Interviewer: The target is a lipocalin-like protein from Flavobacteriaceae: MSCNSNRKLEGTWIGAYSYSENVDSSMSLPLRTLVTFENDKYFAKNFKYDYRSERDYEKGTYKFKWNKIFHNSDNEFAYEVAIINTDSLVLKGNDGSNNAVLKKLNDSLKNQSKNVKLVGKRFLSKSVKNTDLNKVAYDTLSFVNDSILIKKSDKTRNPGTRWERFKQNGFDIIFMEMEIPLIIRNKDKNKIYLTGFHKKRYEIELTELK

The starting minibinder has 63 residues: MYIEVFGIRIMDGDSPEYLRILLYWQYYNDGDPYLEKVIKAYENDPDHKDVVEDFLKFVEERK

Predicted starting complex, target first:
Amino acid sequence: MSCNSNRKLEGTWIGAYSYSENVDSSMSLPLRTLVTFENDKYFAKNFKYDYRSERDYEKGTYKFKWNKIFHNSDNEFAYEVAIINTDSLVLKGNDGSNNAVLKKLNDSLKNQSKNVKLVGKRFLSKSVKNTDLNKVAYDTLSFVNDSILIKKSDKTRNPGTRWERFKQNGFDIIFMEMEIPLIIRNKDKNKIYLTGFHKKRYEIELTELK
Amino acid sequence: MYIEVFGIRIMDGDSPEYLRILLYWQYYNDGDPYLEKVIKAYENDPDHKDVVEDFLKFVEERK
């Protein structure tokens, strides 16, 4: 009987953060990726404007055995799974410098963003700036077009405020520069609720401005 | 620079670029105690000290 390991990976996983063991693991960066494992296949989508690459996705087949993920079952490369449980996946690279933490998206989040429109609109954004829930931040976000976002917080040194909306398996994701990836959870009248994960759960509420 | 594993793109954690982005990420997220820890870890590393110095200059200019 074959191991049933591929089933443990099945689902859609949103990037939380990346870290290096050669740097204190408490020092981490947002990981702007979405990865789906399904029917022995994977699809990995990266934020279009990260890393200036010609292609922002990869797909193929995989096998999960002995806590390792192999490409195309040919065993040419392995990604070690250090932790896997119901909501978290920790992948360690070959030399400990390129590790990834992802969070599993609950199926209840599928198809919750019906009729959410962002382009051409302005929003008041209410968010927690860090994991301290007593610290709330307000920004104005203007979604100019499919790739340009104007954020009125006057803190950015990034000349591009690039963003991308991506939908996969019923999950509706927003990628943007200088931010963790966010899933659109739902819409209630003129409010849109977004969730992301870094070290902890992160909530953003967008209220449409006239 | 990044490393791509299984299609997941991860910035090389040993690179000065990783440190630069890390410092600005921590700064824009309210300069929590991780910022001091990161600076202390790299301020005397020849491969990374220029990034730390650039960042400290940036912070001083915005006071």

Where do they meet?

Designer: A binder hairpin lies against the target's strands, setting Phe6 among target Phe37, Tyr42, Tyr62, Ile69 and His71. The binder's helices cover target loops around Met27, Leu29 and Met178. Every structure and binding effect here comes from a computational model, and none is measured.

Interviewer: What happens with Ile3 to Gln, Ile8 to Val and Tyr28 to Ile?

Designer: The modelled interface deteriorates. Originally, Ile3 meets target Asn98, Ile8 meets target Leu31 and Val35, and Tyr28 meets target Thr156 and Met178. The variant has no reliable pose, so the cause is unclear. The starting design remains our template, the one each mutation builds on.

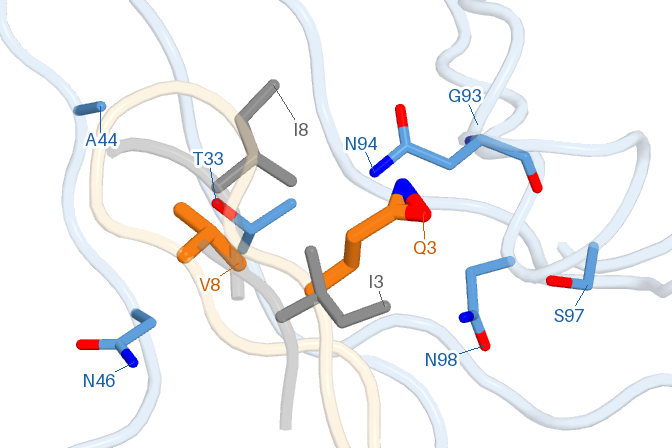
Ile8 to Val and Ile3 to Gln near target Thr33, Asn46 and Asn98, with old side chains gray, new ones orange and target residues blue. In every panel, a dashed line is a polar contact in that particular model; the discussion ignores those that don't recur across predictions.

Interviewer: And Tyr34 to Phe with Tyr42 to Leu on the binder?

Designer: That design underperforms badly in silico. The tyrosines rest against target Ser26 and Val23, respectively. Losing their hydroxyls and one ring may loosen the hold on that loop, but the new contacts are uncertain.

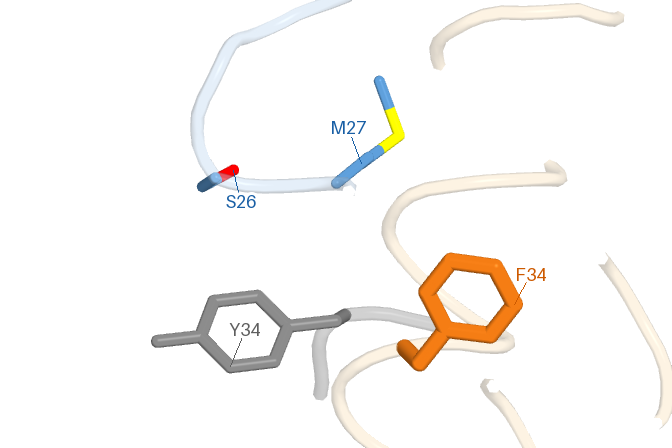
Tyr34 to Phe, overlaid on the template pose, beside target Ser26 and Met27.

Interviewer: What about Gly7 to Trp, Arg9 to His and Asp14 to Gln?

Designer: They are predicted to weaken binding. In the template, Gly7's backbone hydrogen-bonds to target Asn46 and Glu58, Arg9 bonds to target Asn46, Ser53 and Arg55, and Asp14 to target Asn22. The mutations plausibly disturb this polar network, though no dependable pose shows how.

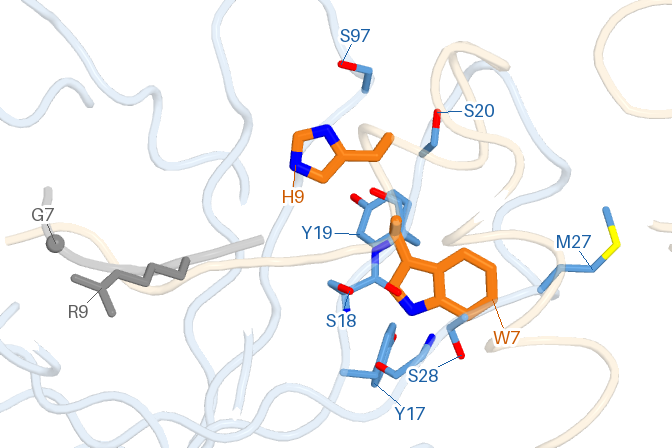
Gly7 to Trp and Arg9 to His, overlaid on the template pose, with target Tyr19, Met27 and Leu29.

Interviewer: Glu4 to Trp and Val5 to Ser?

Designer: The design underperforms in silico and cannot be placed confidently. Glu4 sits near target Glu58, so replacing it removes a possible repulsion. Any benefit may be outweighed by tryptophan's bulk or by losing Val5's hydrophobic contact with target Tyr79.

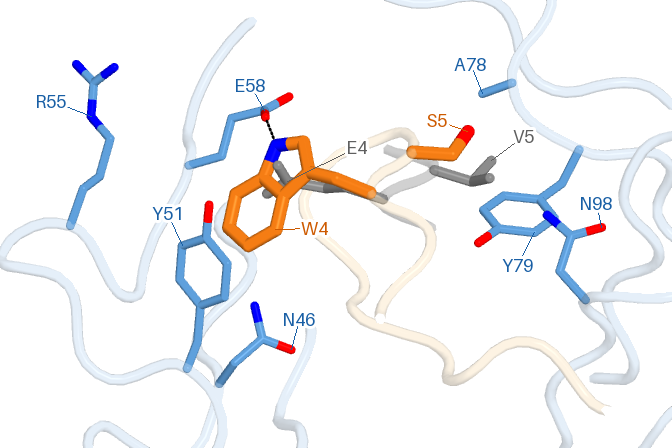
Val5 to Ser and Glu4 to Trp near target Glu58 and Tyr79.

Interviewer: How do Ile8 to Val, Ile10 to Leu and Asp14 to Ile fare?

Designer: The modelled interface deteriorates sharply, leaving no trustworthy pose. Ile10 normally fits against target Tyr79, Asn98 and Ala100. Two hydrophobic strand residues change shape while position 14 loses the polar side chain suited to target Asn22, and any of these could matter.

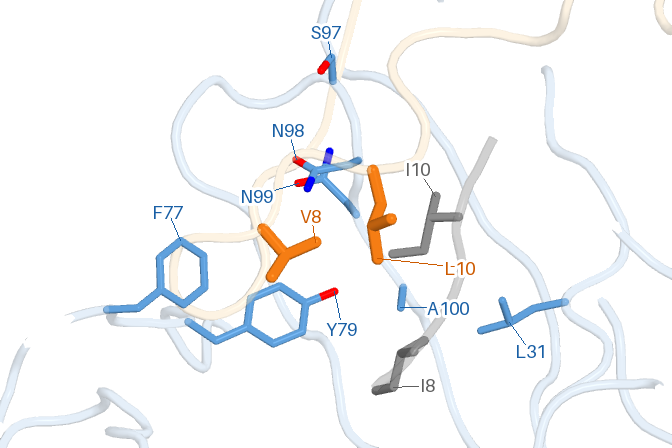
Ile8 to Val and Ile10 to Leu, overlaid on the template pose, near target Leu31, Tyr79 and Asn98.

Interviewer: What of Ile10 to Met, Leu22 to Ser and Val38 to Tyr?

Designer: The modelled interface improves, and this becomes the template. Flexible Met10 keeps target Asn98 and exchanges Tyr79 and Ala100 for Ser18 and Asn99. Ser22 gives up most of leucine's contact with target Met27 and Leu29. In the second helix, Tyr38 retains valine's contact with target Met27 and adds hydrogen bonds to Ser26. Binder Val5 and Phe6 also gain target Ala78. The new bonds may offset the lost packing, but no mutation is isolated.

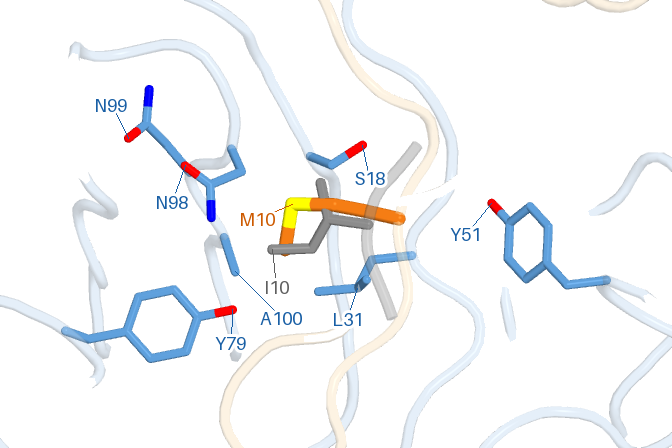
Ile10 to Met among target Ser18, Tyr79, Asn98 and Asn99.

Interviewer: Then Gly7 to Tyr with Tyr38 to Ile?

Designer: The pair is predicted to weaken binding greatly. The pose is uncertain, but isoleucine cannot supply tyrosine's side-chain hydrogen bonds to target Ser26, and a ring at position 7 may crowd the hairpin turn.

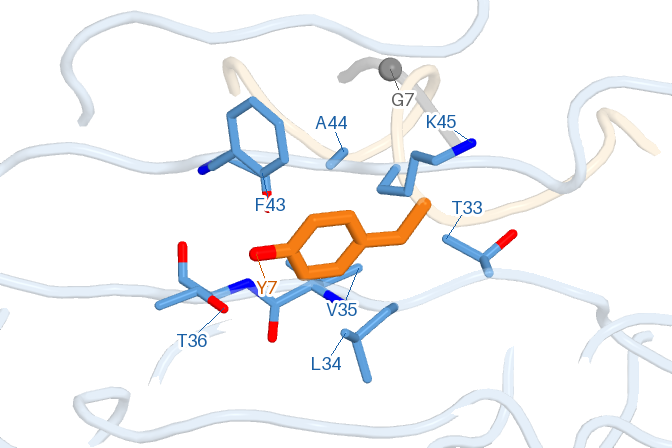
Gly7 to Tyr, overlaid on the template pose, near target Thr33, Val35 and Ala44.

Interviewer: Met1 to Ser, Tyr18 to Ala and Ser22 to Arg?

Designer: Predicted binding is essentially unchanged, so the template stays. Ala18 still touches target Leu29 but loses tyrosine's packing and hydrogen bond to the backbone at Met27. Arg22, a helical turn away, supplies both, which suggests compensation. Position 1 goes from no stable contact to grazing target Tyr51.

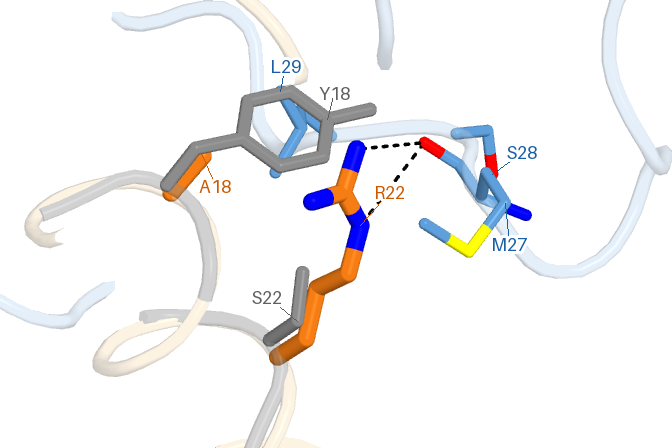
Tyr18 to Ala and Ser22 to Arg beside target Met27 and Leu29, with the old binder overlaid on the new pose.

Interviewer: What follows from Phe6 to Asn, Trp25 to Tyr and Tyr27 to Glu?

Designer: The design underperforms severely in silico, with no credible placement. Phe6 occupies a largely aromatic target pocket that a small, polar asparagine probably fills poorly. Shrinking Trp25, which lies against target Pro30, Met178 and Ile180, may also cost something. Tyr27 has no consistent contact to lose.

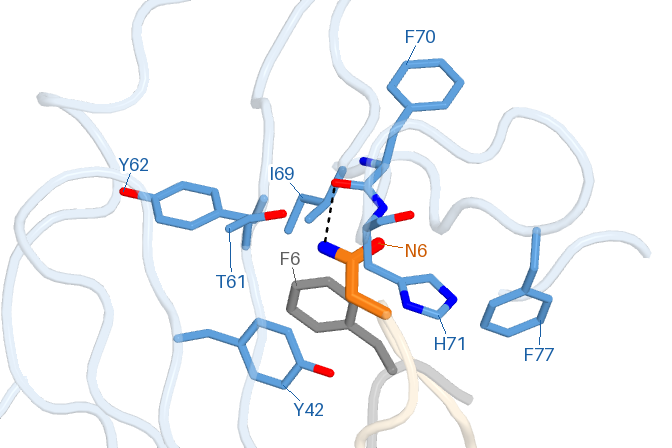
Phe6 to Asn near target Tyr42, Tyr62, Ile69 and His71.

Interviewer: And Ser22 to Trp with Tyr28 to Ile?

Designer: This design far outperforms the template in silico and replaces it. Where serine only brushes target Met27 and Leu29, tryptophan lays a broad ring against both, plausibly burying their hydrophobic surface. Ile28 keeps target Met178 and adds Thr156, while binder Tyr38 trades its bond to the backbone of target Ser26 for one to Asp24. Ile28 also appears in an earlier losing design, so its own contribution is unresolved.

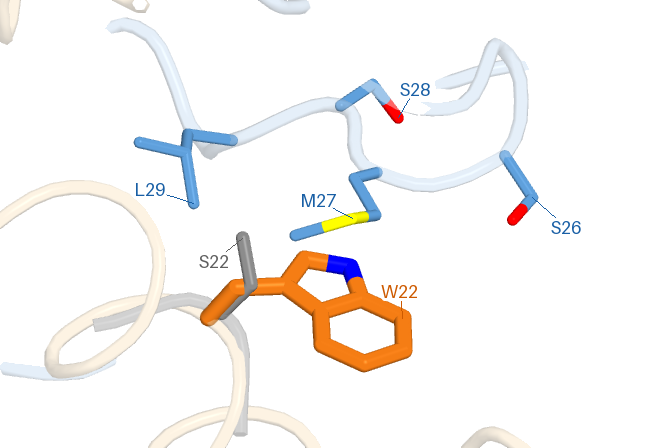
Ser22 to Trp beside target Met27 and Leu29.

Interviewer: Gly13 to Arg, Leu19 to Tyr and Glu61 to Pro?

Designer: The modelled interface deteriorates markedly. All three original residues merely skim the target. Arg13 now engages target Ser20, Val23 and Ser97, and Tyr19 meets target Met27, but binder Arg9 loses its bond to target Ser53 and binder Met11 loses target Tyr51. Those hairpin losses may outweigh the gains, and proline may strain the third helix.

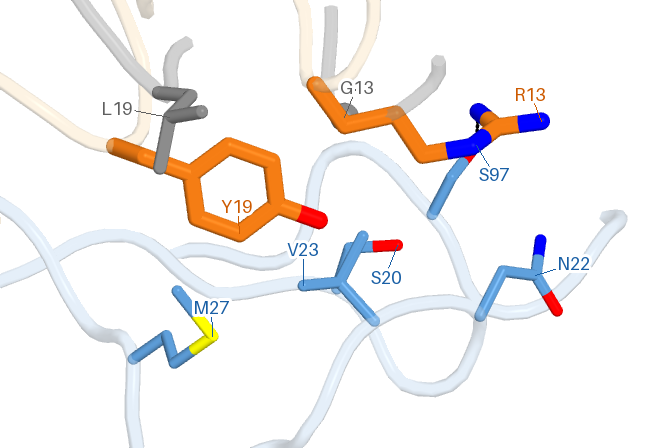
Gly13 to Arg and Leu19 to Tyr near target Ser20, Val23, Met27 and Ser97.

Interviewer: How about Leu19 to Val and Tyr38 to Ala?

Designer: They are predicted to weaken binding. Val19 makes firmer contact with target Met27, but Ala38 loses tyrosine's packing and its hydrogen bonds to target Asp24 and Ser26, the likelier cause. Binder Gly7 also loses its bond to target Glu58.

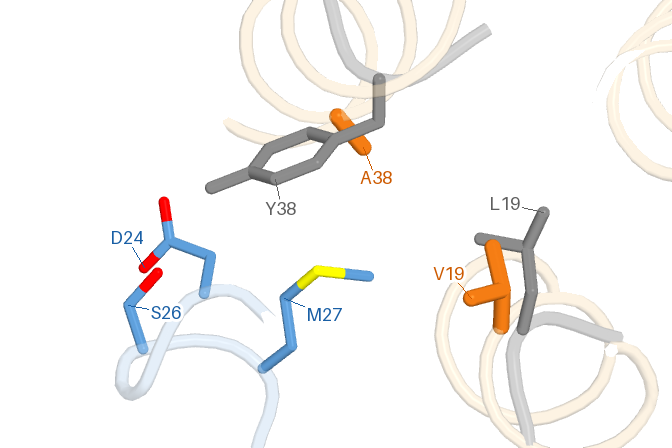
Tyr38 to Ala and Leu19 to Val beside target Asp24, Ser26 and Met27.

Interviewer: Tyr18 to Val, Trp22 to Ile and Tyr38 to Arg?

Designer: The design underperforms by a wide margin in silico. All three rings contact target Met27 in the template. Removing them together probably dismantles the cover over that loop, although the variant's pose is too uncertain to tell.

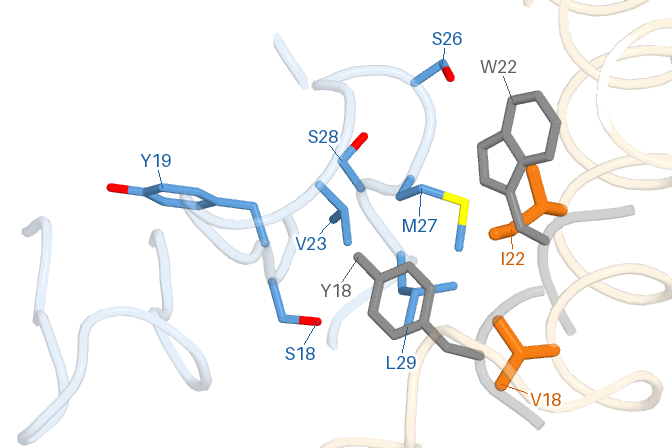
Tyr18 to Val and Trp22 to Ile near target Val23, Met27 and Leu29.

Interviewer: What do Met10 to Leu and Trp25 to His do?

Designer: They are predicted to weaken binding substantially. Leu10 keeps target Asn98 but misses Ser18. His25 preserves contact with target Pro30 and the bond to Met178's backbone, yet loses packing against Met178 and His198. Binder Ile28 loses target Met178 too. Reach and surface area seem to matter even when a hydrogen bond survives.

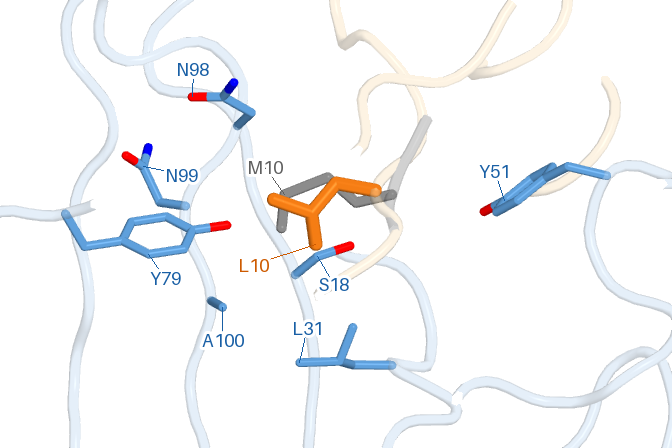
Met10 to Leu near target Ser18 and Asn98.

Interviewer: And Ile8 to Tyr, Phe58 to Asn and Arg62 to Met?

Designer: The modelled interface deteriorates greatly, and the binder shifts. Tyr8 keeps target Leu31 but leaves Thr33 and Val35, bonding instead to Asp50 and Arg52, perhaps because its ring cannot fit isoleucine's niche. Position 58 has no steady contact either way. Met62 removes a like charge near target Arg157 but loses contact with Thr156.

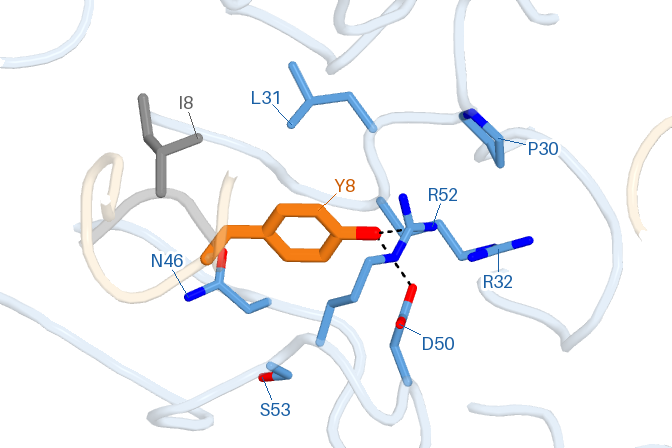
Ile8 to Tyr among target Leu31, Asp50 and Arg52.

Interviewer: Which design comes out best overall?

Designer: The one carrying Ile10 to Met, Leu22 to Trp, Tyr28 to Ile and Val38 to Tyr, which far outperforms the start in silico and has a confidently modelled interface: MYIEVFGIRMMDGDSPEYLRIWLYWQYINDGDPYLEKYIKAYENDPDHKDVVEDFLKFVEERK

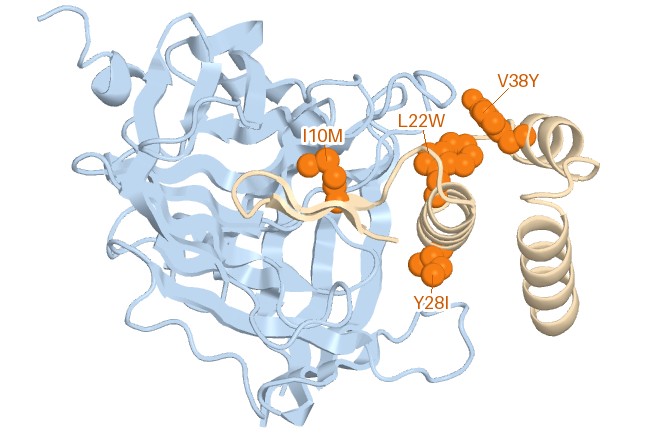
The whole final complex, with the target pale blue, the binder pale orange and side chains that differ from the start as orange spheres.

Interviewer: So what does this target want from a binder?

Designer: The predictions favor two contact regions, though grouped mutations make each position's preference an inference. On the hairpin, they favor Phe6 in the aromatic pocket, glycine at position 7, a compact hydrophobic Ile8, a long hydrogen-bonding Arg9, and flexible Met10 and Met11 reaching target Ser18 and Tyr51.

On the helices, they favor large rings: Tyr18 and Trp22 over target Met27 and Leu29, Trp25 against target Pro30, Met178 and His198, and Tyr38 bonding to target Asp24 and Ser26. Tyr18 appears replaceable when a neighbor takes over its contacts.

They disfavor bulk at positions 7 and 8, polar replacements for Val5 and Phe6, shrinking those helical rings without compensation, and new peripheral contacts that come at the hairpin's expense.